A lone tryptophan marks one end of this site on a Gcp-like domain-containing protein from Alphaproteobacteria. From there a largely nonpolar helical surface runs toward a group of loops, with arginines and lysines along the way. The binder is a 68-residue minibinder that lays two helices across it.

Target: MKILGLYTHLNNVHIYMSDGQQVFYEEQLIFEERALSIQLPILLKKITQDSKFSCIALQNGPGAFTSLRVTLAFVQGLCTGWGIPIYACSHFDLLKNAYTIQNGTIAVQNKAALLPAVSVKDGFLGEPIQLPAQETDVSLIRPNESDTVNLGKILYDMAIQNKSDWIKAIQLAPNYCFLPAYKKAP

Starting binder: PLSKESQKFIKDIKEEVKPAIKLLAEFGDEEFKNPKMAKAFNRAGKNLKDGVKEFEKKLEKAEDKEKN

A model of the two together, with the target as the first chain:
């Protein structure tokens, strides 16, 4: 069962591709600014080589509009064309699992003045809230640009553990949490 | 009508998305040489374009509600 875990957020791309016996591809990349739409298809061509997958795993938000929508479009194109399902989880669930967060606050950069955020208490996510992009909080958790954790691998693991939650490609949609989060840019 | 800040935000999104829509169509046609894949990627490009329009309309509705 070959699964592709594909994480994108802003210019960060993490990839993990495995069938449970061997790892075919594992990479953490930083694309050039505004280059996702160009560099992602080149990368996908390289790593897929017309191979079929049982599933592609990604996070479906919250996040920055362009990086989220472009990634979802390419994944939806692949999965629709191959006739394969998608595993989609929230960005918050991904980060909670990746860092084993029991208590704290997770905020996700969306390039707006207000960031979508969620508290975690005893391992459970609360309701999304908005925080100022300039807010500093010692309990605030967000992806590190030099992060050593491969979030593509975490997506791969979550997809394997949650096979009953796989969806059809047509059902894939972004979750921004807050529409007004884009009213002003800092 | 959208605020000037939101109008710029939508304009920037449209400019960033335009090459992605083109590349989705080219990727489907060139990389797989398969009519089913080409159709899937053309639909994905259409959905991306429509998603930007839908987002713009939702933003307009939210801002009109704030003014009232």
């Amino acid at each position: 069962m070959k699964i592709l875990g594909l994480y994108t957020h802003l210019n960060n791309v993490h990839i993990y591709m495995s069938d449970g016996q061997q790892v075919f591809y594992e990479e953490q990349l930083i694309f050039e600014e505004r280059a996702l739409s160009i560099q992602l298809p080149i990368l996908l061509k390289k790593i897929t080589q017309d191979s079929k997958f049982s599933c592609i795993a990604l996070q479906n938000g919250p996040g920055a509009f362009t990086s989220l929508r472009v990634t979802l479009a390419f994944v939806q194109g692949l999965c629709t064309g191959w006739g394969i399902p998608i595993y989609a989880c929230s960005h918050f669930d991904l980060l909670k699992n990746a860092y084993t967060i029991q208590n704290g606050t997770i905020a996700v950069q969306n390039k707006a003045a207000l960031l979508p955020a969620v508290s975690v208490k005893d391992g459970f996510l609360g309701e999304p809230i908005q925080l100022p992009a300039q807010e500093t909080d010692v309990s605030l958790i967000r992806p590190n640009e030099s992060d050593t954790v491969n979030l593509g691998k975490i997506l791969y693991d979550m997809a394997i553990q949650n096979k009953s939650d796989w969806i059809k490609a047509i059902q894939l949609a972004p979750n921004y949490c807050f529409l007004p989060a884009y009213k002003k840019a800092p | 009508p959208l605020s000037k800040e939101s109008q710029k935000f939508i304009k920037d999104i449209k400019e960033e998305v335009k090459p992605a829509i083109k590349l989705l169509a080219e990727f489907g046609d060139e990389e797989f040489k398969n009519p089913k894949m080409a159709k899937a990627f053309n639909r994905a490009g259409k959905n991306l374009k429509d998603g930007v329009k839908e987002f713009e309309k939702k933003l307009e509705k939210a801002e009109d509600k704030e003014k009232n």

Binder helix 1 passes the target's R34, I38, P41 and K45. Helix 2 runs from that tryptophan, W82, past the target's F74 and F65 to L179. All the structures here, and all the changes in binding, are a computational model's predictions rather than measurements.

## Step 1: E16G

With E16G in helix 1, predicted affinity falls sharply. The glutamate forms a salt bridge with the target's R34 and a hydrogen bond to its T66, whereas glycine only grazes target S37 and T66. Losing those polar links probably accounts for the drop, and glycine may also loosen the helix. The starting sequence remains the working design.

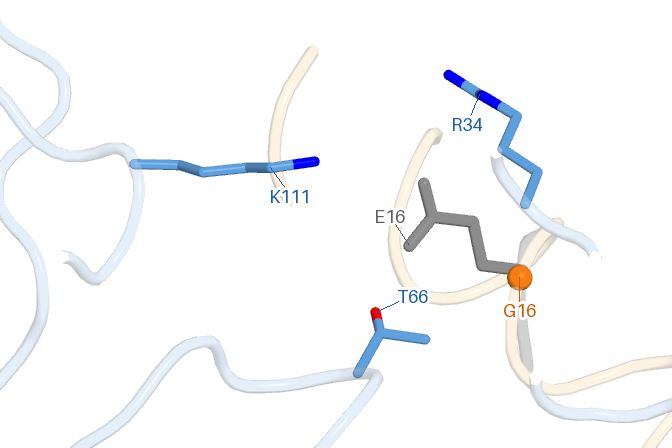
Close-up of E16G with target R34, T66 and K111, showing the old side chain in gray, the new one in orange and target residues in blue. Only one of the repeated predictions is pictured each time, with dashes for its possible hydrogen bonds; a bond that most other predictions lack is treated as absent in the text.

## Step 2: M37G and N47F

M37G and N47F, both in helix 2, give a much poorer predicted binder. The methionine covers target L78, G81 and W82, and glycine keeps no stable contact. The new phenylalanine reaches target R69, L72, A73 and P174, but binder E31 loses its salt bridge to target K45. Uncovering the tryptophan patch is a plausible cause, though the two mutations cannot be separated.

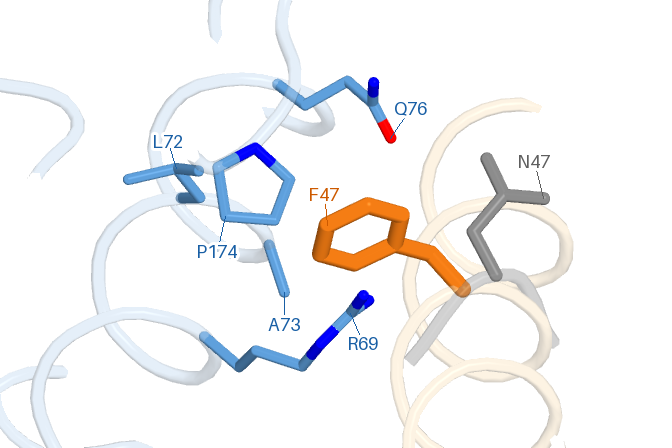
Close-up of N47F with target R69, L72, A73, Q76 and P174.

## Step 3: E16N and L48D

Combining E16N with L48D leaves the binder far less likely to bind, by the model. No reliable pose emerges, so there are no new contacts to read. Chemically, asparagine removes the charge that pairs with target R34, while aspartate puts a charge where leucine lies against target R69 and A73. Either could be costly.

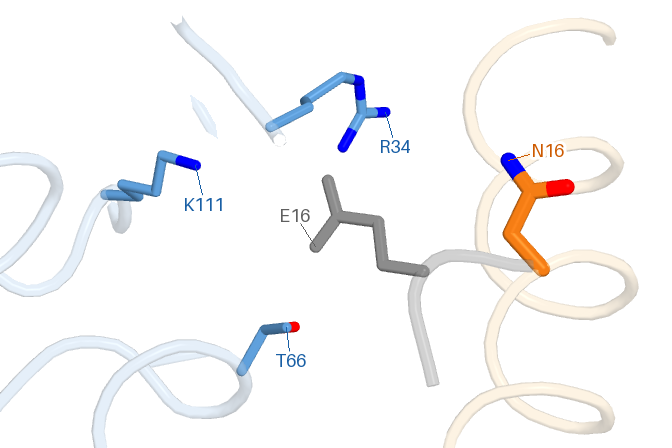
Close-up of E16N, with the variant laid onto the earlier design's pose, beside target R34, T66 and K111.

## Step 4: F27N and F55Y

Predicted affinity decreases with F27N and F55Y. In helix 1, asparagine trades the ring's packing against target P41 and F74 for a hydrogen bond to target K45. In helix 2, tyrosine retains target F65 and L179 and adds Y176. The whole pose shifts, and binder L24 and F32 lose target A73 and L78 respectively, so the loss is hard to assign to one position.

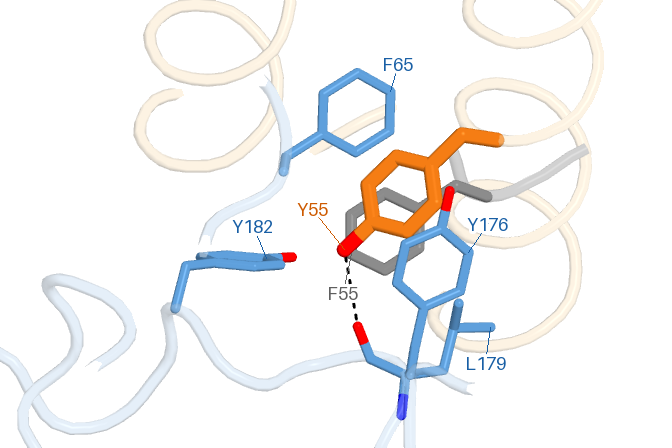
Close-up of F55Y with target F65, Y176, L179 and Y182.

## Step 5: L24V and F27Q

L24V and F27Q, a turn apart on helix 1, bring a steep fall in predicted affinity. Valine no longer reaches target A73 and F74 and just brushes P41. Glutamine, like the asparagine before it, gives up nonpolar packing to hydrogen-bond with target K45. Both positions let go of target F74, which suggests that a polar link at the edge cannot replace covering this ring.

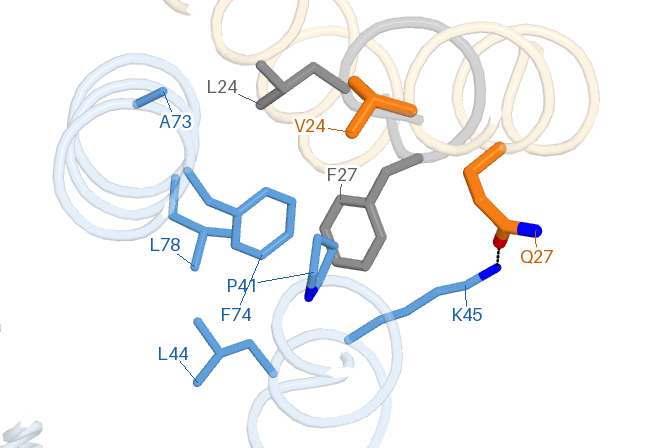
Close-up of F27Q and L24V with target P41, L44, K45, A73, F74 and L78.

## Step 6: I13F and L59I

The variant carrying I13F and L59I is a poorer predicted binder. Phenylalanine keeps target F65 and adds T66, while position 59 swaps target L179 for Y182. Binder V52 also loses its hold on target F65. The larger ring may disturb the way the two helices share that residue, though the isoleucine could contribute too.

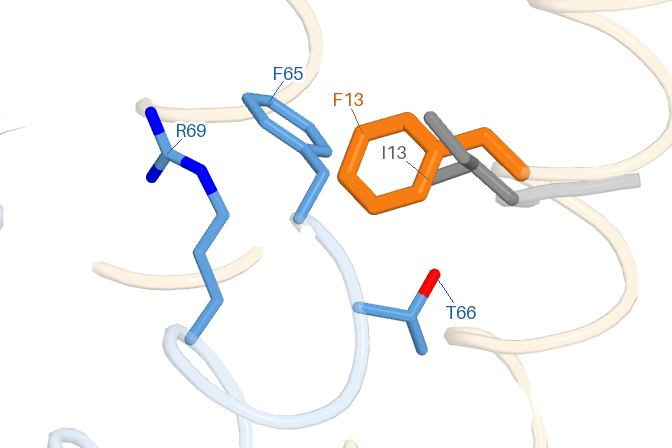
Close-up of I13F with target F65, T66 and R69.

## Step 7: A20M and A40Q

When A20M and A40Q lengthen an alanine on each helix, predicted affinity decreases substantially. Methionine extends from target V70 to S37 and T66, and glutamine hydrogen-bonds to target T80 and touches G81. Meanwhile, binder E16 loses its salt bridge to target R34, and binder L23 leaves target I38. The added bulk seems to displace useful contacts nearby.

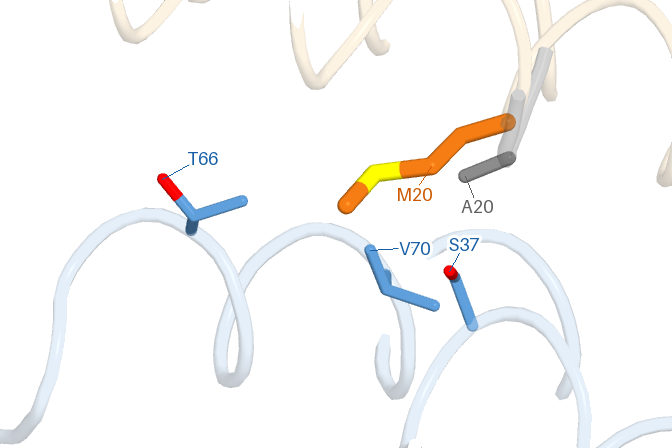
Close-up of A20M with target S37, T66 and V70.

## Step 8: E16D and E31T

With E16D and E31T, both in helix 1, predicted affinity rises. Aspartate keeps the salt bridge to target R34 and exchanges the T66 hydrogen bond for a backbone one with target S37. Threonine still rests against target K45, without a salt bridge. Binder A20, L23 and F27 gain target S37, P41 and L44 respectively, as if the shorter side chains let the helix settle closer. Neither mutation can be credited alone, and both enter the working design.

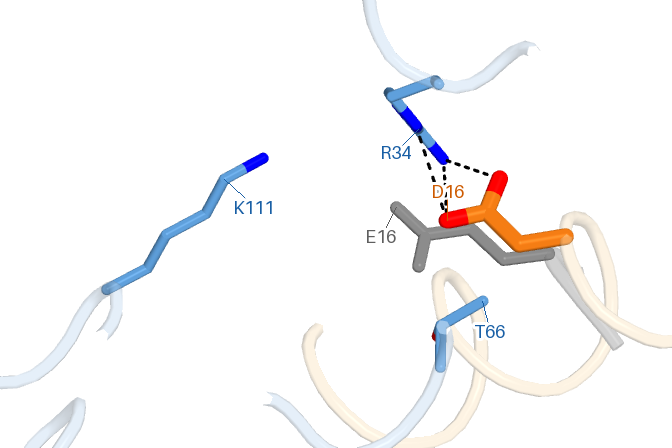
Close-up of E16D with target R34, T66 and K111.

## Step 9: D12T

D12T leaves predicted affinity essentially unchanged. Aspartate and threonine alike only skim target R34 from helix 1, so there seems little to gain or lose. The working design keeps D12.

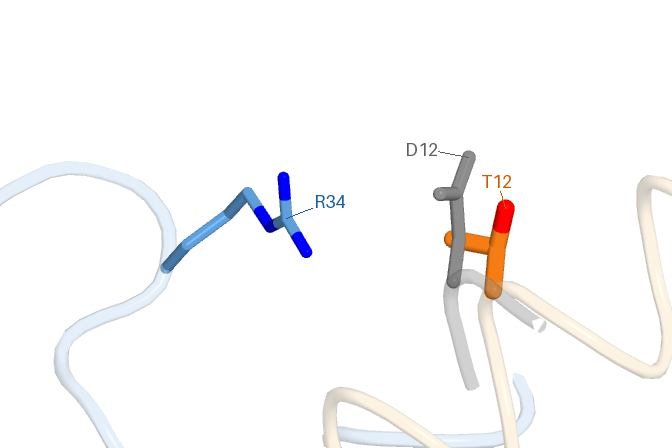
Close-up of D12T beside target R34.

## Step 10: F27I and G51A

F27I together with G51A makes a better predicted binder. Isoleucine gives up target L44 but holds P41, K45 and F74, preserving nonpolar packing that the amides at this position lost. In helix 2, alanine rests on target R69, which glycine hardly reached, and its methyl group should also favor the helix. Binder T31 picks up target Q49. The gain belongs to the pair, and both are carried forward.

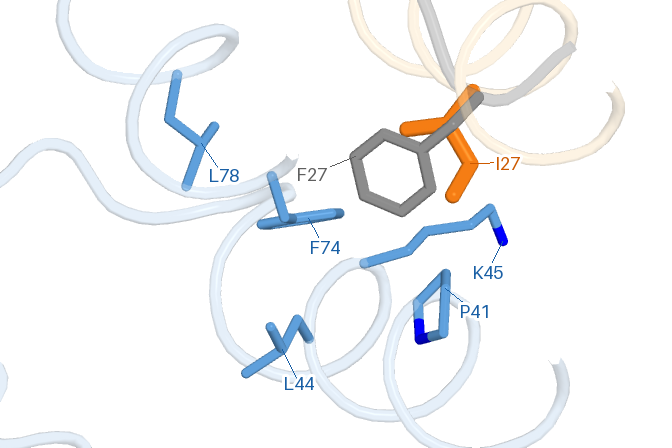
Close-up of F27I with target P41, L44, K45, F74 and L78.

## Step 11: I13V and N42A

After I13V and N42A, the design is about as likely to bind as before, by the model. Valine still meets target F65, and position 42 in helix 2 has no lasting target contact in either form. A slightly smaller branched side chain appears sufficient at 13. Neither mutation is kept.

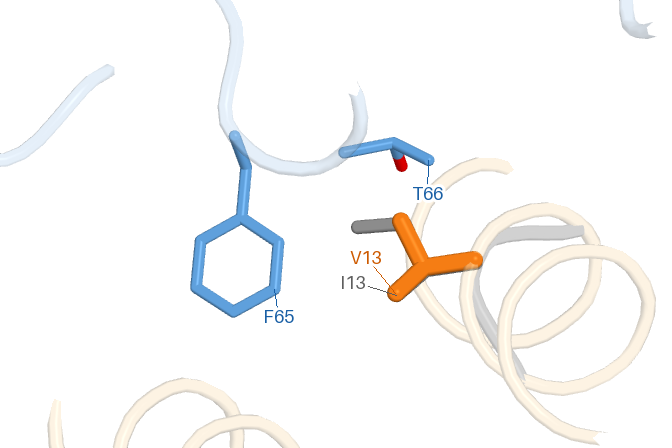
Close-up of I13V with target F65 and T66.

## Step 12: F41Y

F41Y adds just a hydroxyl in helix 2, and predicted affinity falls a long way. The phenylalanine lies against target F74, G77 and L78. Tyrosine loses G77, binder I27 comes off target F74, and binder T31 and F32 leave target Q49. A new salt bridge from binder E30 to target K45 does not compensate. This snug, nonpolar spot probably has neither room nor a good partner for the hydroxyl.

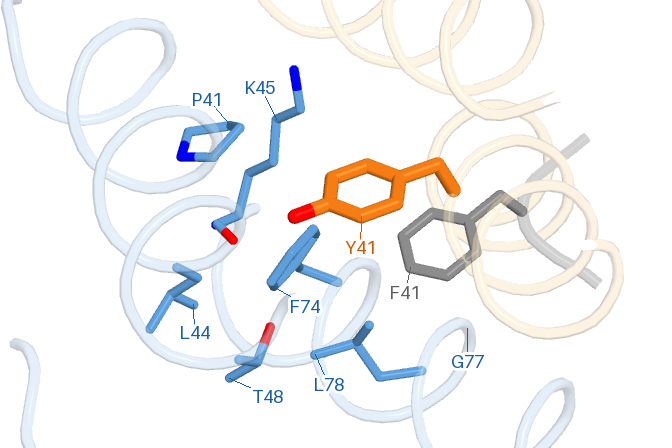
Close-up of F41Y with target P41, L44, K45, T48, F74, G77 and L78.

## Step 13: F9R and L23K

Introducing F9R and L23K into helix 1 yields a far poorer predicted binder. Arginine leaves target A181 and Y182 for K111 and P180, hydrogen-bonding to the backbone of target N110 and K111. Lysine keeps target P41 and I42 but loses I38. One positive charge now sits beside a target lysine and the other on a nonpolar patch, and either may be unfavorable.

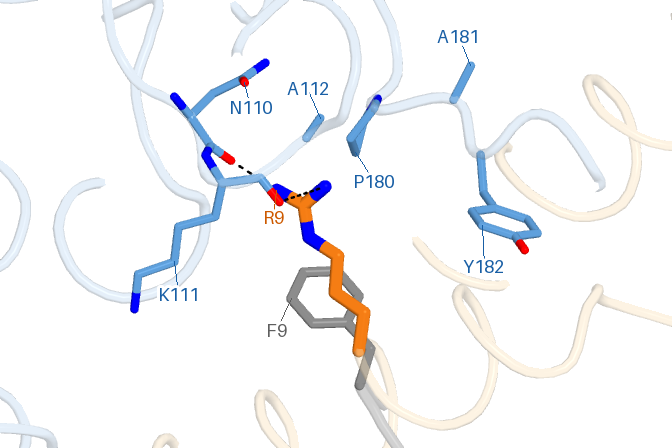
Close-up of F9R with target N110, K111, A112, P180, A181 and Y182.

## Step 14: L24W and T31Y

Predicted affinity decreases markedly with L24W and T31Y. Tryptophan adds target P41 and V70 to the leucine's A73 and F74, while tyrosine keeps target K45 and trades Q49 for a hydrogen bond to T48. Their neighbors lose ground, as binder A20, I27 and F32 part from target V70, F74 and Q49 respectively. The large rings may be propping helix 1 away from the surface.

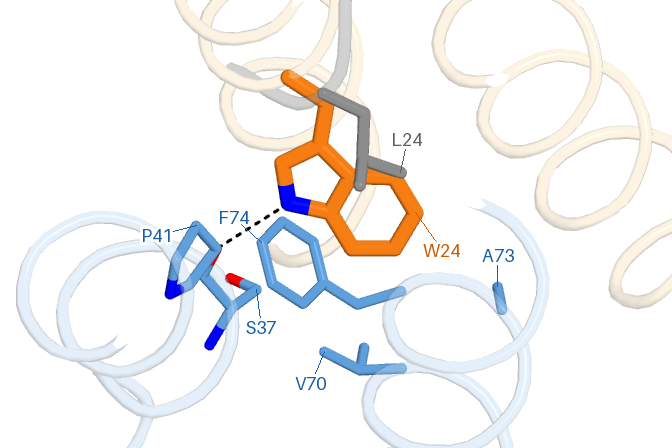
Close-up of L24W with target S37, P41, V70, A73 and F74.

## Step 15: A20F and A51Y

A20F and A51Y make the design much less likely to bind, by the model. Phenylalanine adds target P41 and A73 to the alanine's S37 and V70. Tyrosine spreads from target R69 to F65 and hydrogen-bonds with Y176. Only the contact between binder L24 and target A73 disappears, so the contacts alone do not explain so large a drop. Crowding is a reasonable guess, since the variant with methionine at 20 also fared badly.

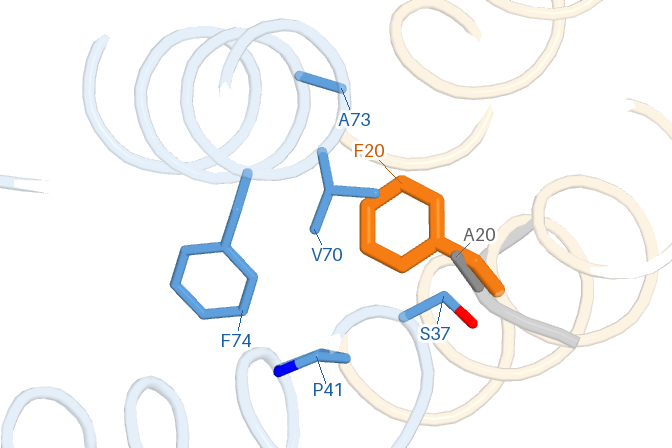
Close-up of A20F with target S37, P41, V70, A73 and F74.

## Step 16: E15Y and N47Q

With E15Y and N47Q, predicted affinity holds roughly steady. Tyrosine gives up a salt bridge to target R34, and glutamine, like the asparagine, is only marginally in touch with target Q76. The bridge from 15 looks dispensable, perhaps because binder D16 is still there to pair with the arginine. The working design stays as it is.

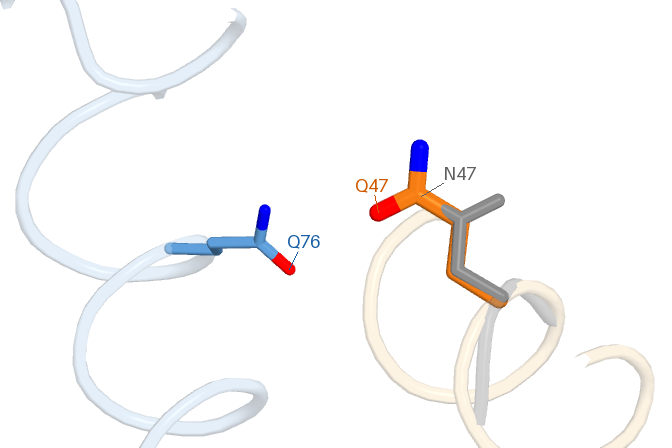
Close-up of N47Q beside target Q76.

## Step 17: F9E

On its own, F9E increases predicted affinity. Glutamate loses target A181 but stays against Y182 and forms a salt bridge with target K111. Binder F55 and L59 also gain target Y182 and L179 respectively, although binder A20 leaves target V70. Charge complementarity is the likely reason, and it fits the poor showing of the variant with arginine here. E9 joins the working design.

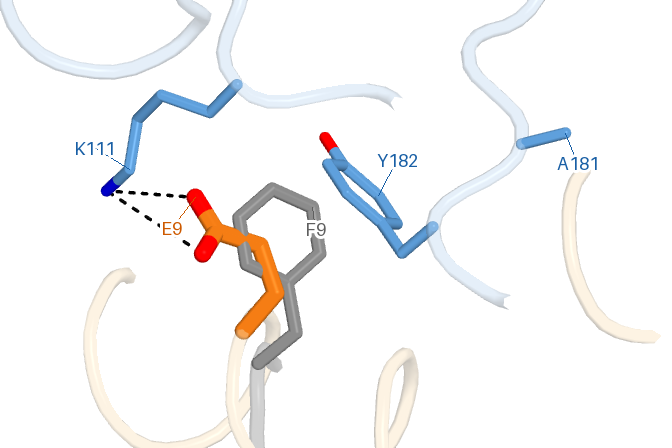
Close-up of F9E with target K111, A181 and Y182.

## Step 18: D12N and K36R

D12N with K36R is neither a better nor a poorer predicted binder to any clear degree. Binder D12 by now forms a salt bridge with target R34, and asparagine replaces it with a hydrogen bond. In helix 2, arginine hydrogen-bonds to the backbone of target T80 and G81, where lysine scarcely reached G81. The effects may each be small or may cancel, and neither mutation is retained.

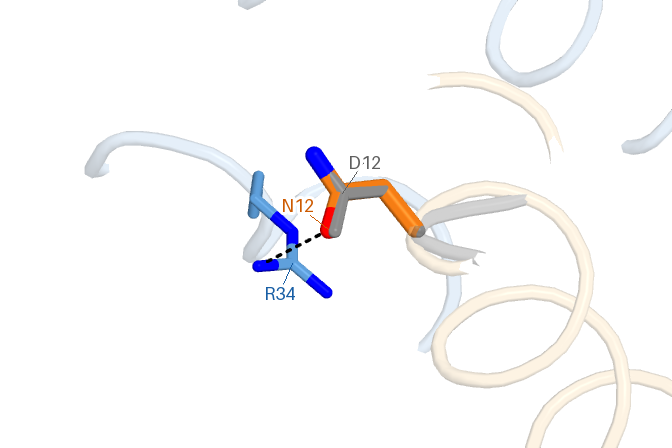
Close-up of D12N beside target R34.

## What the target wants

The best design overall comes from step 17 and carries F9E, E16D, F27I, E31T and G51A. It is a far better predicted binder than the start, with a confidently modelled interface.

Final binder: PLSKESQKEIKDIKEDVKPAIKLLAEIGDETFKNPKMAKAFNRAGKNLKDAVKEFEKKLEKAEDKEKN

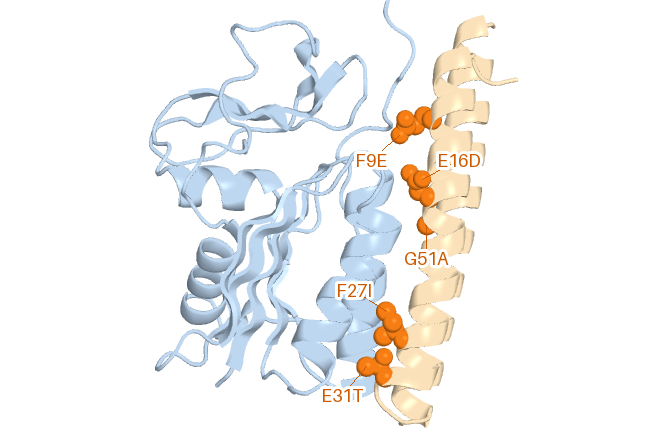
The whole final complex, with the target in pale blue, the binder in pale orange and the side chains that differ from the start as orange spheres.

The predictions favor a close-fitting nonpolar center. Binder L24, I27 and F41 surround target F74, with L23 on the target's I38, P41 and I42. At one end, binder F32 and M37 cover target L78 and W82. Toward the other, binder L48 and A51 lie on target R69, while I13, V52 and F55 gather around target F65. Several of these assignments rest on the modelled contacts or on paired mutations. The clearest single result in this center is the preference for phenylalanine over tyrosine at 41.

At the edges, the model favors acids facing the target's basic residues: glutamate at 9 for K111, and an acid at 16 for R34, with aspartate there and threonine at 31 as the preferred combination. Binder positions 12, 15, 36 and 42 appear more forgiving.

The predictions argue against glycine at 16 and, from paired changes, against bulk at 20, 24 and 51, polar amides at 27, stripping the side chain from 37, and positive charge at 9 and 23. Larger side chains often reach more of this target while unseating their neighbors, so the model favors modest ones that leave both helices closely seated.